The target is a HicB family antitoxin from a type II toxin-antitoxin system of a Chloroflexota bacterium. Its site is a helical face of mixed acidic and hydrophobic character, together with the neighbouring strands and loops. The binder is an antibody Fv, numbered sequentially along each chain.

Target sequence: MKRSLDDYLSLRYEFHVIPDPDGLPAYVVLFPDLPGCLTQVERLDEVIPMAEDVRRLWLETAYEQGLEIPLPGSQAAAQLAST

Starting design: VH: EVQLVQSGAEVKKPGESLKISCKGSGYSFTYHYIGWVRQMPGKGLEWMGIIIPRRSRKRYSPSFQGQVTISADKSISTAYLQWSSLKASDTAMYYCARPFGSPTTLQFWGQGTLVTVSS VL: DIQMTQSPSSLSASVGDRVTITCRASQSIDDLLNWYQQKPGKAPKLLIYAASRLLSGVPSRFSGSGSGTDFTLTISSLQPEDFATYYCQQVGFVGSTFGQGTKVEVK

In silico complex, binder last:
């Protein structure tokens, strides 16, 4: 049984907010469980809305492509096992 | 089916203004970014910038900051690229694109709008 | 900006050849690299995202590898429809930049 897009959109994916590693006056918002899912914000008050927007973008477009969508915690669990 | 339809080719003179359009269909326009890419004749691809219509939030490549204006009208699912004063060096093909995954990974492309600026 | 340098700028190949194109970033971009194909008069087509992941419908003869600063696109057995220009693109932390392109021509 395959999950629907709405099922994926309802899952709770963690995201990280880190200073731009290149030293620019910005922050990177990224989803470790969703490969390539990131955006940049210049102010911290943009974090929540832009995280939601990029998560939705990633899930919708991966779903359209029929790609396998990782479940929440898949990357975090793998990272812990490797340490 | 996701489609991006761009406005037609333009022939302009230096100093004129121009606003070209990119109309999206087959998806939720408000929630998706629209990016713009320039390709000068015989040259490679240049990322110009991106807008998310829901927030009217945009980001420009440093090379294009202050050179163009990116905007969108959610009510008609249309993004725009605009010059206040064209230069001959603006002669190029301009593509709009809707991303996949990250905001700048561009999957669905418009057909392109050729802009020719000459005396 | 992060500079993306492709090698070679052009190459000549025959159908059936193995083709390798490289892309180097001026600083680490992890796996935040895409590959595009563009044929004359057409919009670019996204082939690979996240350095190595193929989009649906892209032939399996295309593969990508690398992380950090050095990346490769490989076409394992060139087909007639693969003659085109290929671009890498970084989609990392400073927005985006493309490599200058690699033209794959008929030998």
């Amino acid at each position: 049984m395959k999950r629907s897009l709405d099922d994926y959109l309802s899952l709770r994916y963690e995201f990280h907010v880190i200073p731009d590693p290149d030293g620019l006056p910005a922050y990177v918002v990224l989803f470790p469980d969703l490969p390539g899912c990131l955006t940049q914000v210049e102010r911290l008050d943009e974090v929540i809305p832009m995280a939601e927007d990029v998560r939705r973008l990633w899930l919708e477009t991966a779903y359209e492509q029929g790609l396998e969508i990782p479940l929440p915690g898949s990357q975090a669990a793998a990272q812990l096992a490797s340490t | 089916e996701v489609q991006l339809v761009q406005s037609g080719a333009e022939v302009k003179k230096p100093g004129e203004s121009l606003k070209i359009s990119c109309k999206g269909s087959g998806y939720s326009f408000t929630y998706h970014y629209i990016g713009w890419v320039r390709q000068m004749p015989g040259k490679g691809l240049e990322w110009m910038g991106i807008i998310i219509p829901r927030r009217s939030r945009k980001r420009y490549s440093p090379s294009f900051q202050g050179q163009v204006t990116i905007s969108a009208d959610k009510s008609i699912s249309t993004a725009y690229l605009q010059w206040s004063s064209l230069k001959a060096s603006d002669t190029a093909m301009y593509y709009c694109a809707r991303p996949f995954g990250s905001p700048t990974t561009l999957q669905f492309w418009g057909q392109g709008t050729l802009v020719t600026v000459s005396s | 900006d992060i500079q993306m340098t492709q090698s070679p700028s052009s190459l000549s190949a025959s159908v059936g050849d193995r083709v390798t194109i490289t892309c180097r970033a001026s600083q680490s971009i992890d796996d935040l690299l895409n590959w595009y194909q563009q044929k004359p008069g057409k919009a670019p087509k996204l082939l690979i995202y996240a350095a190595s992941r193929l989009l649906s419908g892209v032939p399996s003869r295309f593969s990508g590898s690398g992380s950090g600063t050095d990346f490769t696109l490989t076409i394992s057995s060139l087909q007639p429809e693969d003659f085109a220009t290929y671009y890498c693109q970084q989609v990392g932390f400073v927005g985006s930049t493309f490599g200058q392109g690699t033209k794959v021509e008929v030998k």

All structures and binding outcomes described here are computed, not measured. Each step makes one or more replacements in the template, the best design so far, and is judged against it.

The first step is heavy-chain Arg57→Tyr, in CDR-H2. The arginine forms a salt bridge with target Glu46, hydrogen-bonds to the backbone of Gln40 and rests on Met50. Predicted binding is much weaker, and the variant cannot be placed reliably on the target. Tyrosine cannot make the salt bridge, which probably contributes to the loss.

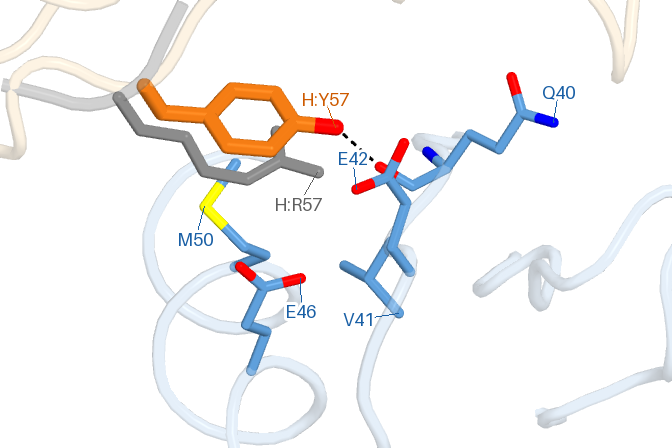
Heavy-chain Arg57→Tyr beside target Gln40, Glu46 and Met50, with the old side chain gray, the new one orange and target residues blue. In every panel, a dashed line is a polar contact in that particular model; the text counts only contacts that most of the models share.

Heavy-chain Phe100→Ile alters a CDR-H3 residue that lies against target Thr61, Gln65 and Leu67. The variant is a poorer predicted binder. Isoleucine keeps Thr61 and Gln65 but misses Leu67, and light-chain Leu55 and Ser56 lose contacts with target Gln65. The shorter, branched side chain seems unable to span the patch that the ring covers.

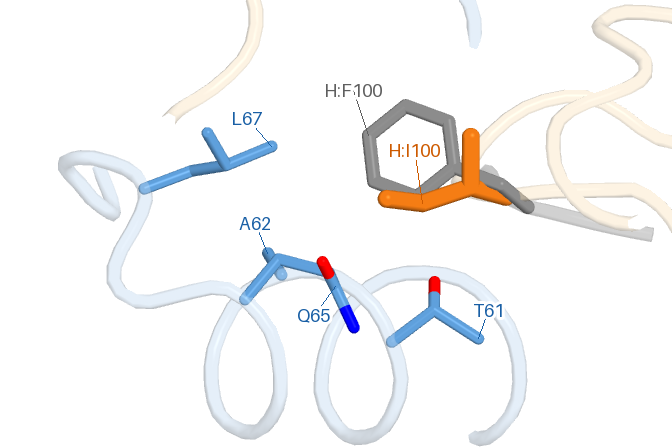
Heavy-chain Phe100→Ile with target Thr61, Gln65 and Leu67.

The next step combines heavy-chain Ile52→Leu with light-chain Ser56→Ala/Val94→Ile. Ile52 grazes target Met50 and Asp53, Ser56 hydrogen-bonds to target Gln65, and Val94 contacts target Asp22 and Leu24. The predicted effect is negative. Leu52 settles on target Met50, but the hydrogen bonds from position 56 disappear, Ile94 retains only target Leu24, and heavy-chain Arg98 loses its salt bridge to target Glu64. The lost polar contacts may matter, although this step cannot apportion the cost.

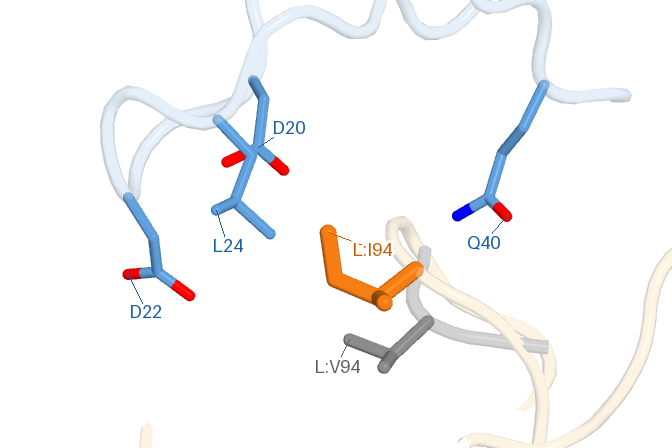
Light-chain Val94→Ile with target Asp22, Leu24 and Gln40.

Heavy-chain Pro99→Asn is then paired with light-chain Leu55→Ile/Gly95→Ser. The proline sits on target Leu57, the leucine meets target Gln65, and the glycine only brushes target Gln40. Predicted binding is sharply reduced, and no dependable complex emerges. Proline and glycine both shape the backbone, so altered CDR-H3 or CDR-L3 conformations are a possible cause.

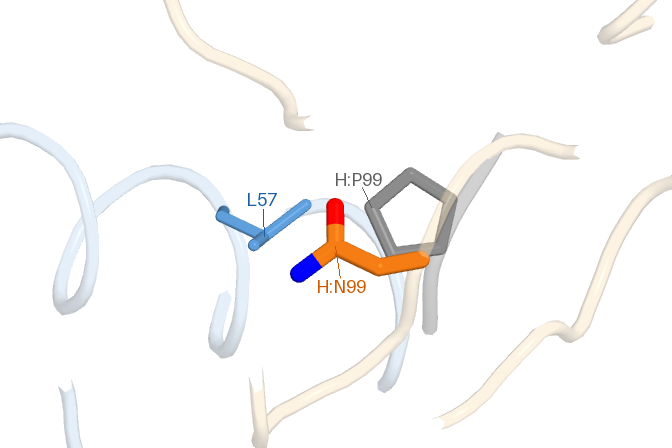
Heavy-chain Pro99→Asn next to target Leu57.

Heavy-chain Phe108→Val changes the end of CDR-H3, where the ring makes marginal contact with target Glu64. Predicted binding is essentially unchanged, and the template is kept. Valine has no lasting target contact, while light-chain Phe93 and Val94 part from target Pro21 and Asp22. These peripheral contacts appear to contribute little.

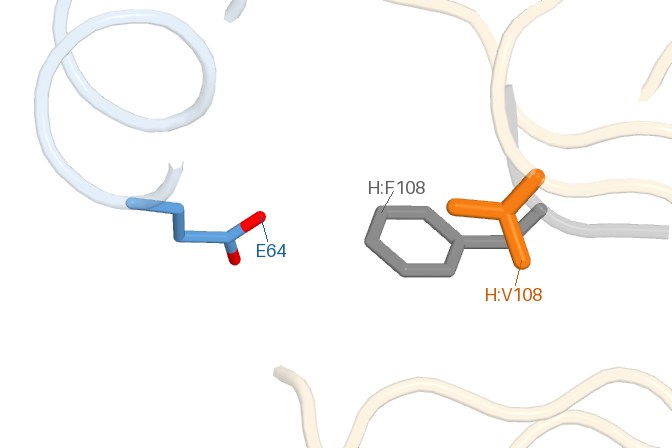
Heavy-chain Phe108→Val near target Glu64.

Heavy-chain Ile52→Leu now returns alone, at the CDR-H2 position that lightly touches target Met50 and Asp53. It is predicted to impair binding. Leucine leans on target Asp53, while heavy-chain Tyr33 loses target Leu57 and light-chain Val94 loses target Asp22. Moving the branch point may disturb neighbouring side chains, and could account for part of the earlier combined loss.

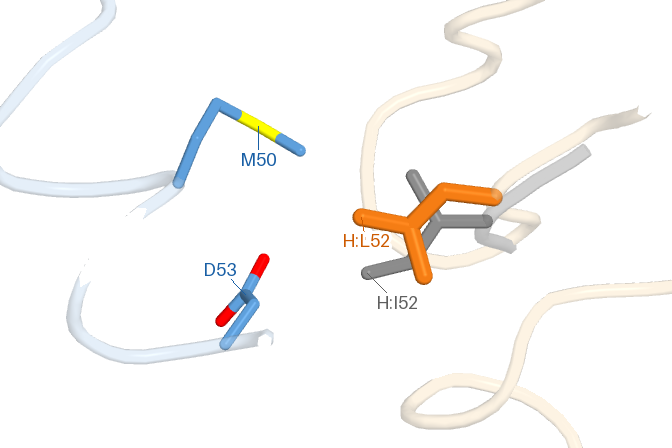
Heavy-chain Ile52→Leu with target Met50 and Asp53.

Heavy-chain Gly101→Leu adds a side chain to a CDR-H3 residue whose backbone hydrogen-bonds to target Thr61. The variant is a better predicted binder and becomes the template. The hydrogen bond survives, and leucine packs against target Trp58, Ala62 and Leu67. Covering this hydrophobic patch apparently outweighs the contacts lost elsewhere, including those of light-chain Tyr49 and Arg53 with target Leu67 and Pro35.

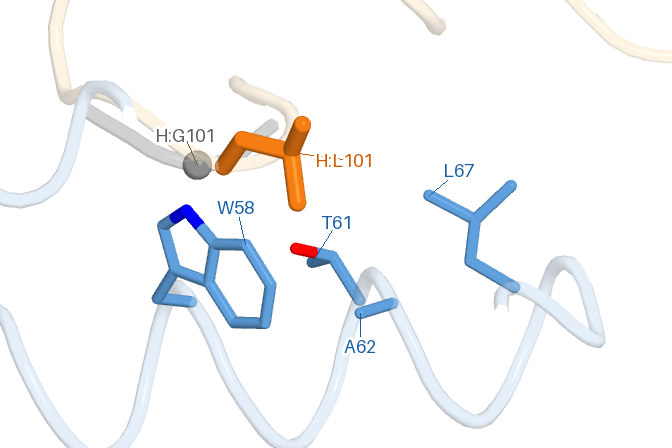
Heavy-chain Gly101→Leu among target Trp58, Thr61, Ala62 and Leu67.

In the same loop, heavy-chain Pro103→Met replaces a residue resting on target Leu57. Predicted binding is weaker. Methionine contacts target Thr39 and Val54 instead, and heavy-chain Arg55 loses its hydrogen bond to the backbone of target Pro49. Giving up Leu57 for contacts made by a flexible side chain may be an unfavourable exchange.

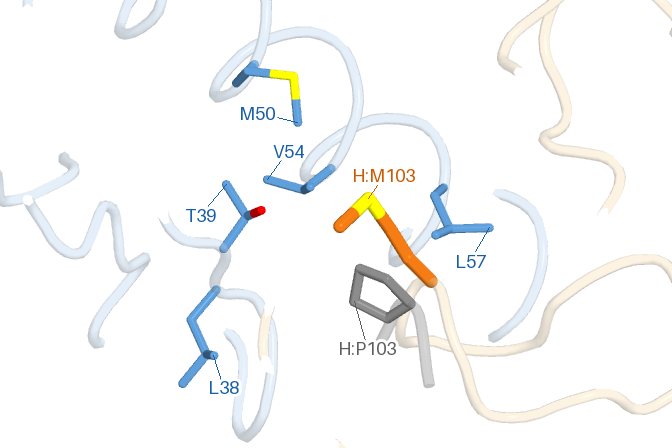
Heavy-chain Pro103→Met with target Thr39, Val54 and Leu57.

Heavy-chain Ile52→Trp/Arg54→His/Arg57→Lys alters CDR-H2. In the template, Ile52 touches target Asp53, Arg54 forms a salt bridge with that aspartate, and Arg57 pairs with target Glu46 while lying on Met50. The predicted effect is strongly negative. The binder shifts, with Trp52 against target Met50 and Asp53, Lys57 bridging to target Glu42 and Glu46, and His54 scarcely reaching Asp53. The lost salt bridge at position 54 and the bulk of tryptophan are plausible causes, but neither is isolated.

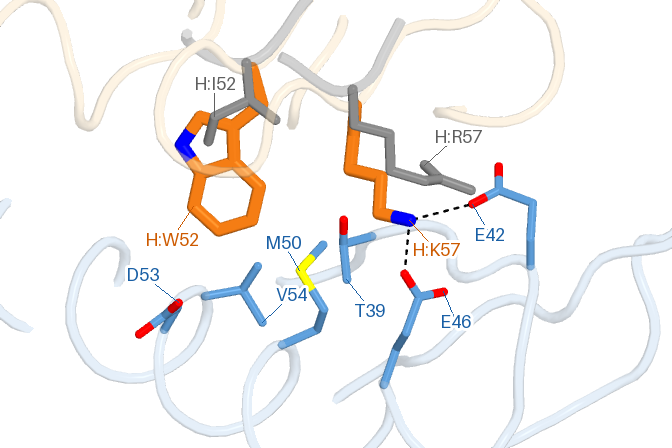
Heavy-chain Ile52→Trp/Arg57→Lys near target Glu42, Glu46, Met50 and Asp53, with the template superposed on the variant's pose.

Heavy-chain Arg55→Tyr concerns another CDR-H2 arginine, which forms salt bridges with target Glu52 and Asp53 and hydrogen-bonds to the backbone of Pro49. The result is a far poorer predicted binder, with no trustworthy bound arrangement. A neutral ring is probably no substitute for a positive charge over this acidic stretch of helix.

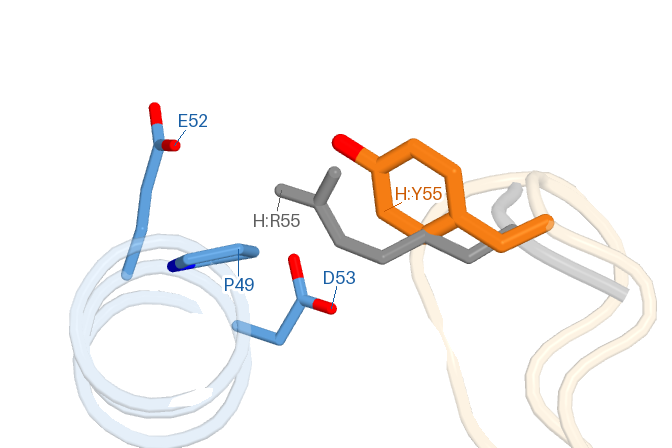
Heavy-chain Arg55→Tyr near target Pro49, Glu52 and Asp53, with the variant superposed on the template's pose.

The following step is heavy-chain Tyr27→Glu/Tyr31→Lys/Ile52→Asn. In CDR-H1, Tyr27 skims target Glu64 and Tyr31 lies against target Arg56, while Ile52 contacts target Asp53. The predicted effect is about neutral, so the template stands. Neither new CDR-H1 residue keeps a steady target contact, whereas Asn52 hydrogen-bonds to target Asp53. The tyrosines seem dispensable, though gains and losses may be cancelling.

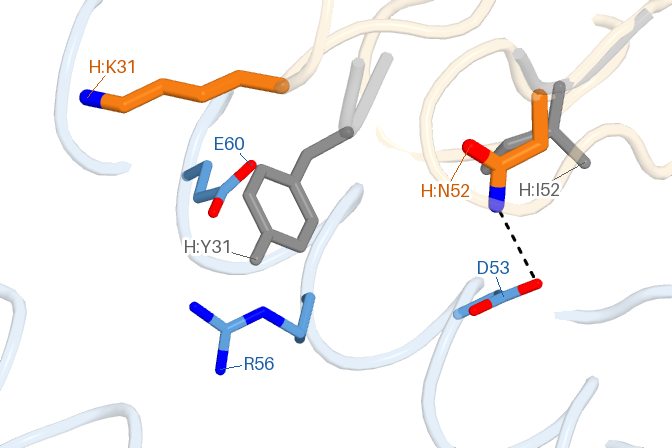
Heavy-chain Tyr31→Lys/Ile52→Asn with target Asp53, Arg56 and Glu60.

Heavy-chain Pro99→Trp revisits the CDR-H3 proline on target Leu57, this time alone. It is predicted to impair binding severely, and the position of the binder becomes uncertain. Taken with the earlier asparagine-containing variant, this suggests that the loop depends on the compact shape or backbone restraint of proline.

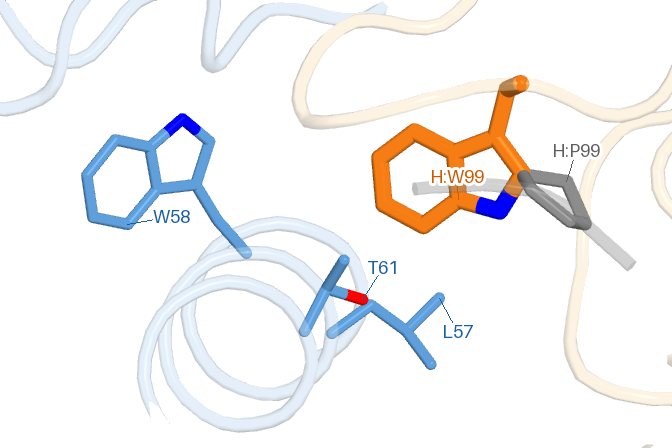
Heavy-chain Pro99→Trp with target Leu57, Trp58 and Thr61.

Heavy-chain Arg55→Tyr/Arg57→Met/Arg59→Trp exchanges three CDR-H2 arginines. The first pairs with target Glu52 and Asp53, the second pairs with Glu46, and the third rests on Gln40. Predicted binding is greatly reduced. The binder adopts a different pose, with Tyr55 on target Gly36, Ala77 and Ala81, Met57 on target Pro35, and Trp59 hardly engaged. The charge pairs therefore probably help to orient the Fv, and Arg55→Tyr alone already causes a large predicted loss.

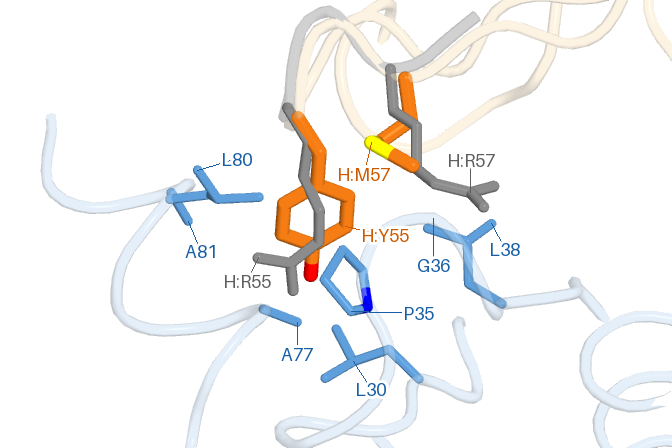
Heavy-chain Arg55→Tyr/Arg57→Met near target Pro35, Gly36, Ala77 and Ala81, with the template superposed on the variant's pose.

Heavy-chain Tyr31→Asp replaces the CDR-H1 ring that lies against target Arg56. Predicted binding is improved, and the replacement joins Leu101 in the template. The aspartate sits near target Glu60, and heavy-chain Arg54 approaches target Arg56. Both pairings bring like charges together, so the contacts do not explain the gain.

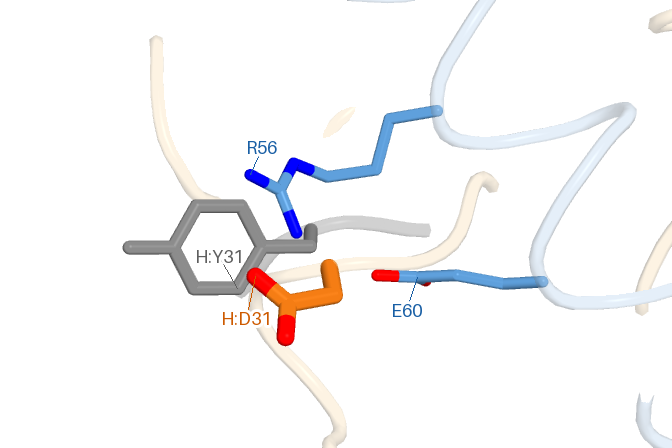
Heavy-chain Tyr31→Asp with target Arg56 and Glu60.

Heavy-chain Arg59→Pro/Pro103→Tyr is combined with light-chain Leu32→Phe, in CDR-L1. Arg59 rests on target Gln40, Pro103 now contacts target Val54 and Leu57, and Leu32 only grazes target Gly36 and Leu38. Predicted binding is stronger, and all three replacements are carried forward.

Tyr103 spreads over target Thr39, Met50, Val54 and Leu57, hydrogen-bonding to Asp53 and the backbone of Val54. Unlike methionine, it keeps Leu57 and adds polar contacts. Phe32 covers target Leu30, Gly36 and Leu38, while Pro59 makes no stable contact. The pose shifts, bringing heavy-chain Phe29 onto target Leu5, Glu60 and Glu64 and breaking the salt bridge between heavy-chain Arg55 and target Asp53. Broader aromatic packing is a likely source of the gain, but no single replacement can be credited.

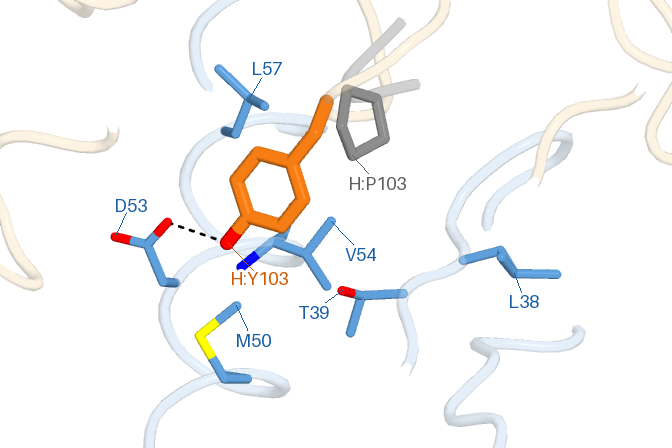
Heavy-chain Pro103→Tyr among target Thr39, Met50, Asp53, Val54 and Leu57.

The best design overall thus carries heavy-chain Tyr31→Asp/Arg59→Pro/Gly101→Leu/Pro103→Tyr and light-chain Leu32→Phe. It is a far better predicted binder than the starting design, and its interface is modelled with confidence.

Final design: VH: EVQLVQSGAEVKKPGESLKISCKGSGYSFTDHYIGWVRQMPGKGLEWMGIIIPRRSRKPYSPSFQGQVTISADKSISTAYLQWSSLKASDTAMYYCARPFLSYTTLQFWGQGTLVTVSS VL: DIQMTQSPSSLSASVGDRVTITCRASQSIDDFLNWYQQKPGKAPKLLIYAASRLLSGVPSRFSGSGSGTDFTLTISSLQPEDFATYYCQQVGFVGSTFGQGTKVEVK

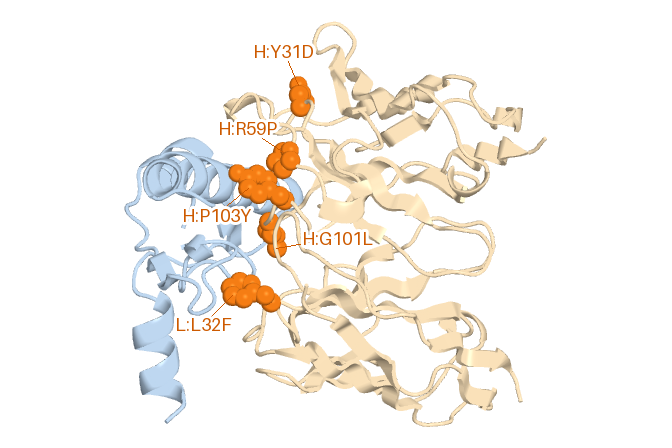
The whole final complex, with the target pale blue, the binder pale orange and side chains that differ from the start as orange spheres.

Against this target, the predictions favour a hydrophobic CDR-H3 laid along the helical face. In the heavy chain, that means proline at 99 on target Leu57, phenylalanine at 100 reaching target Leu67, and leucine at 101 covering target Trp58 and Ala62 while keeping its backbone hydrogen bond to Thr61. They also favour, as a set that includes heavy-chain Pro59, a hydrogen-bonding aromatic at heavy-chain 103 and an aromatic at light-chain 32 over target Leu30 and Leu38.

Beside this core, the preferred design meets acidic residues with arginines: heavy-chain Arg54 at target Asp53 and Glu60, Arg57 at target Glu46, and Arg98 at target Glu64, with Arg55 lying over target Pro49 and Asp53. Aspartate is favoured over tyrosine at heavy-chain 31, for reasons that remain unclear. The predictions argue against tyrosine at heavy-chain 55 or 57, leucine at 52, isoleucine at 100, methionine at 103, and giving up the proline at 99.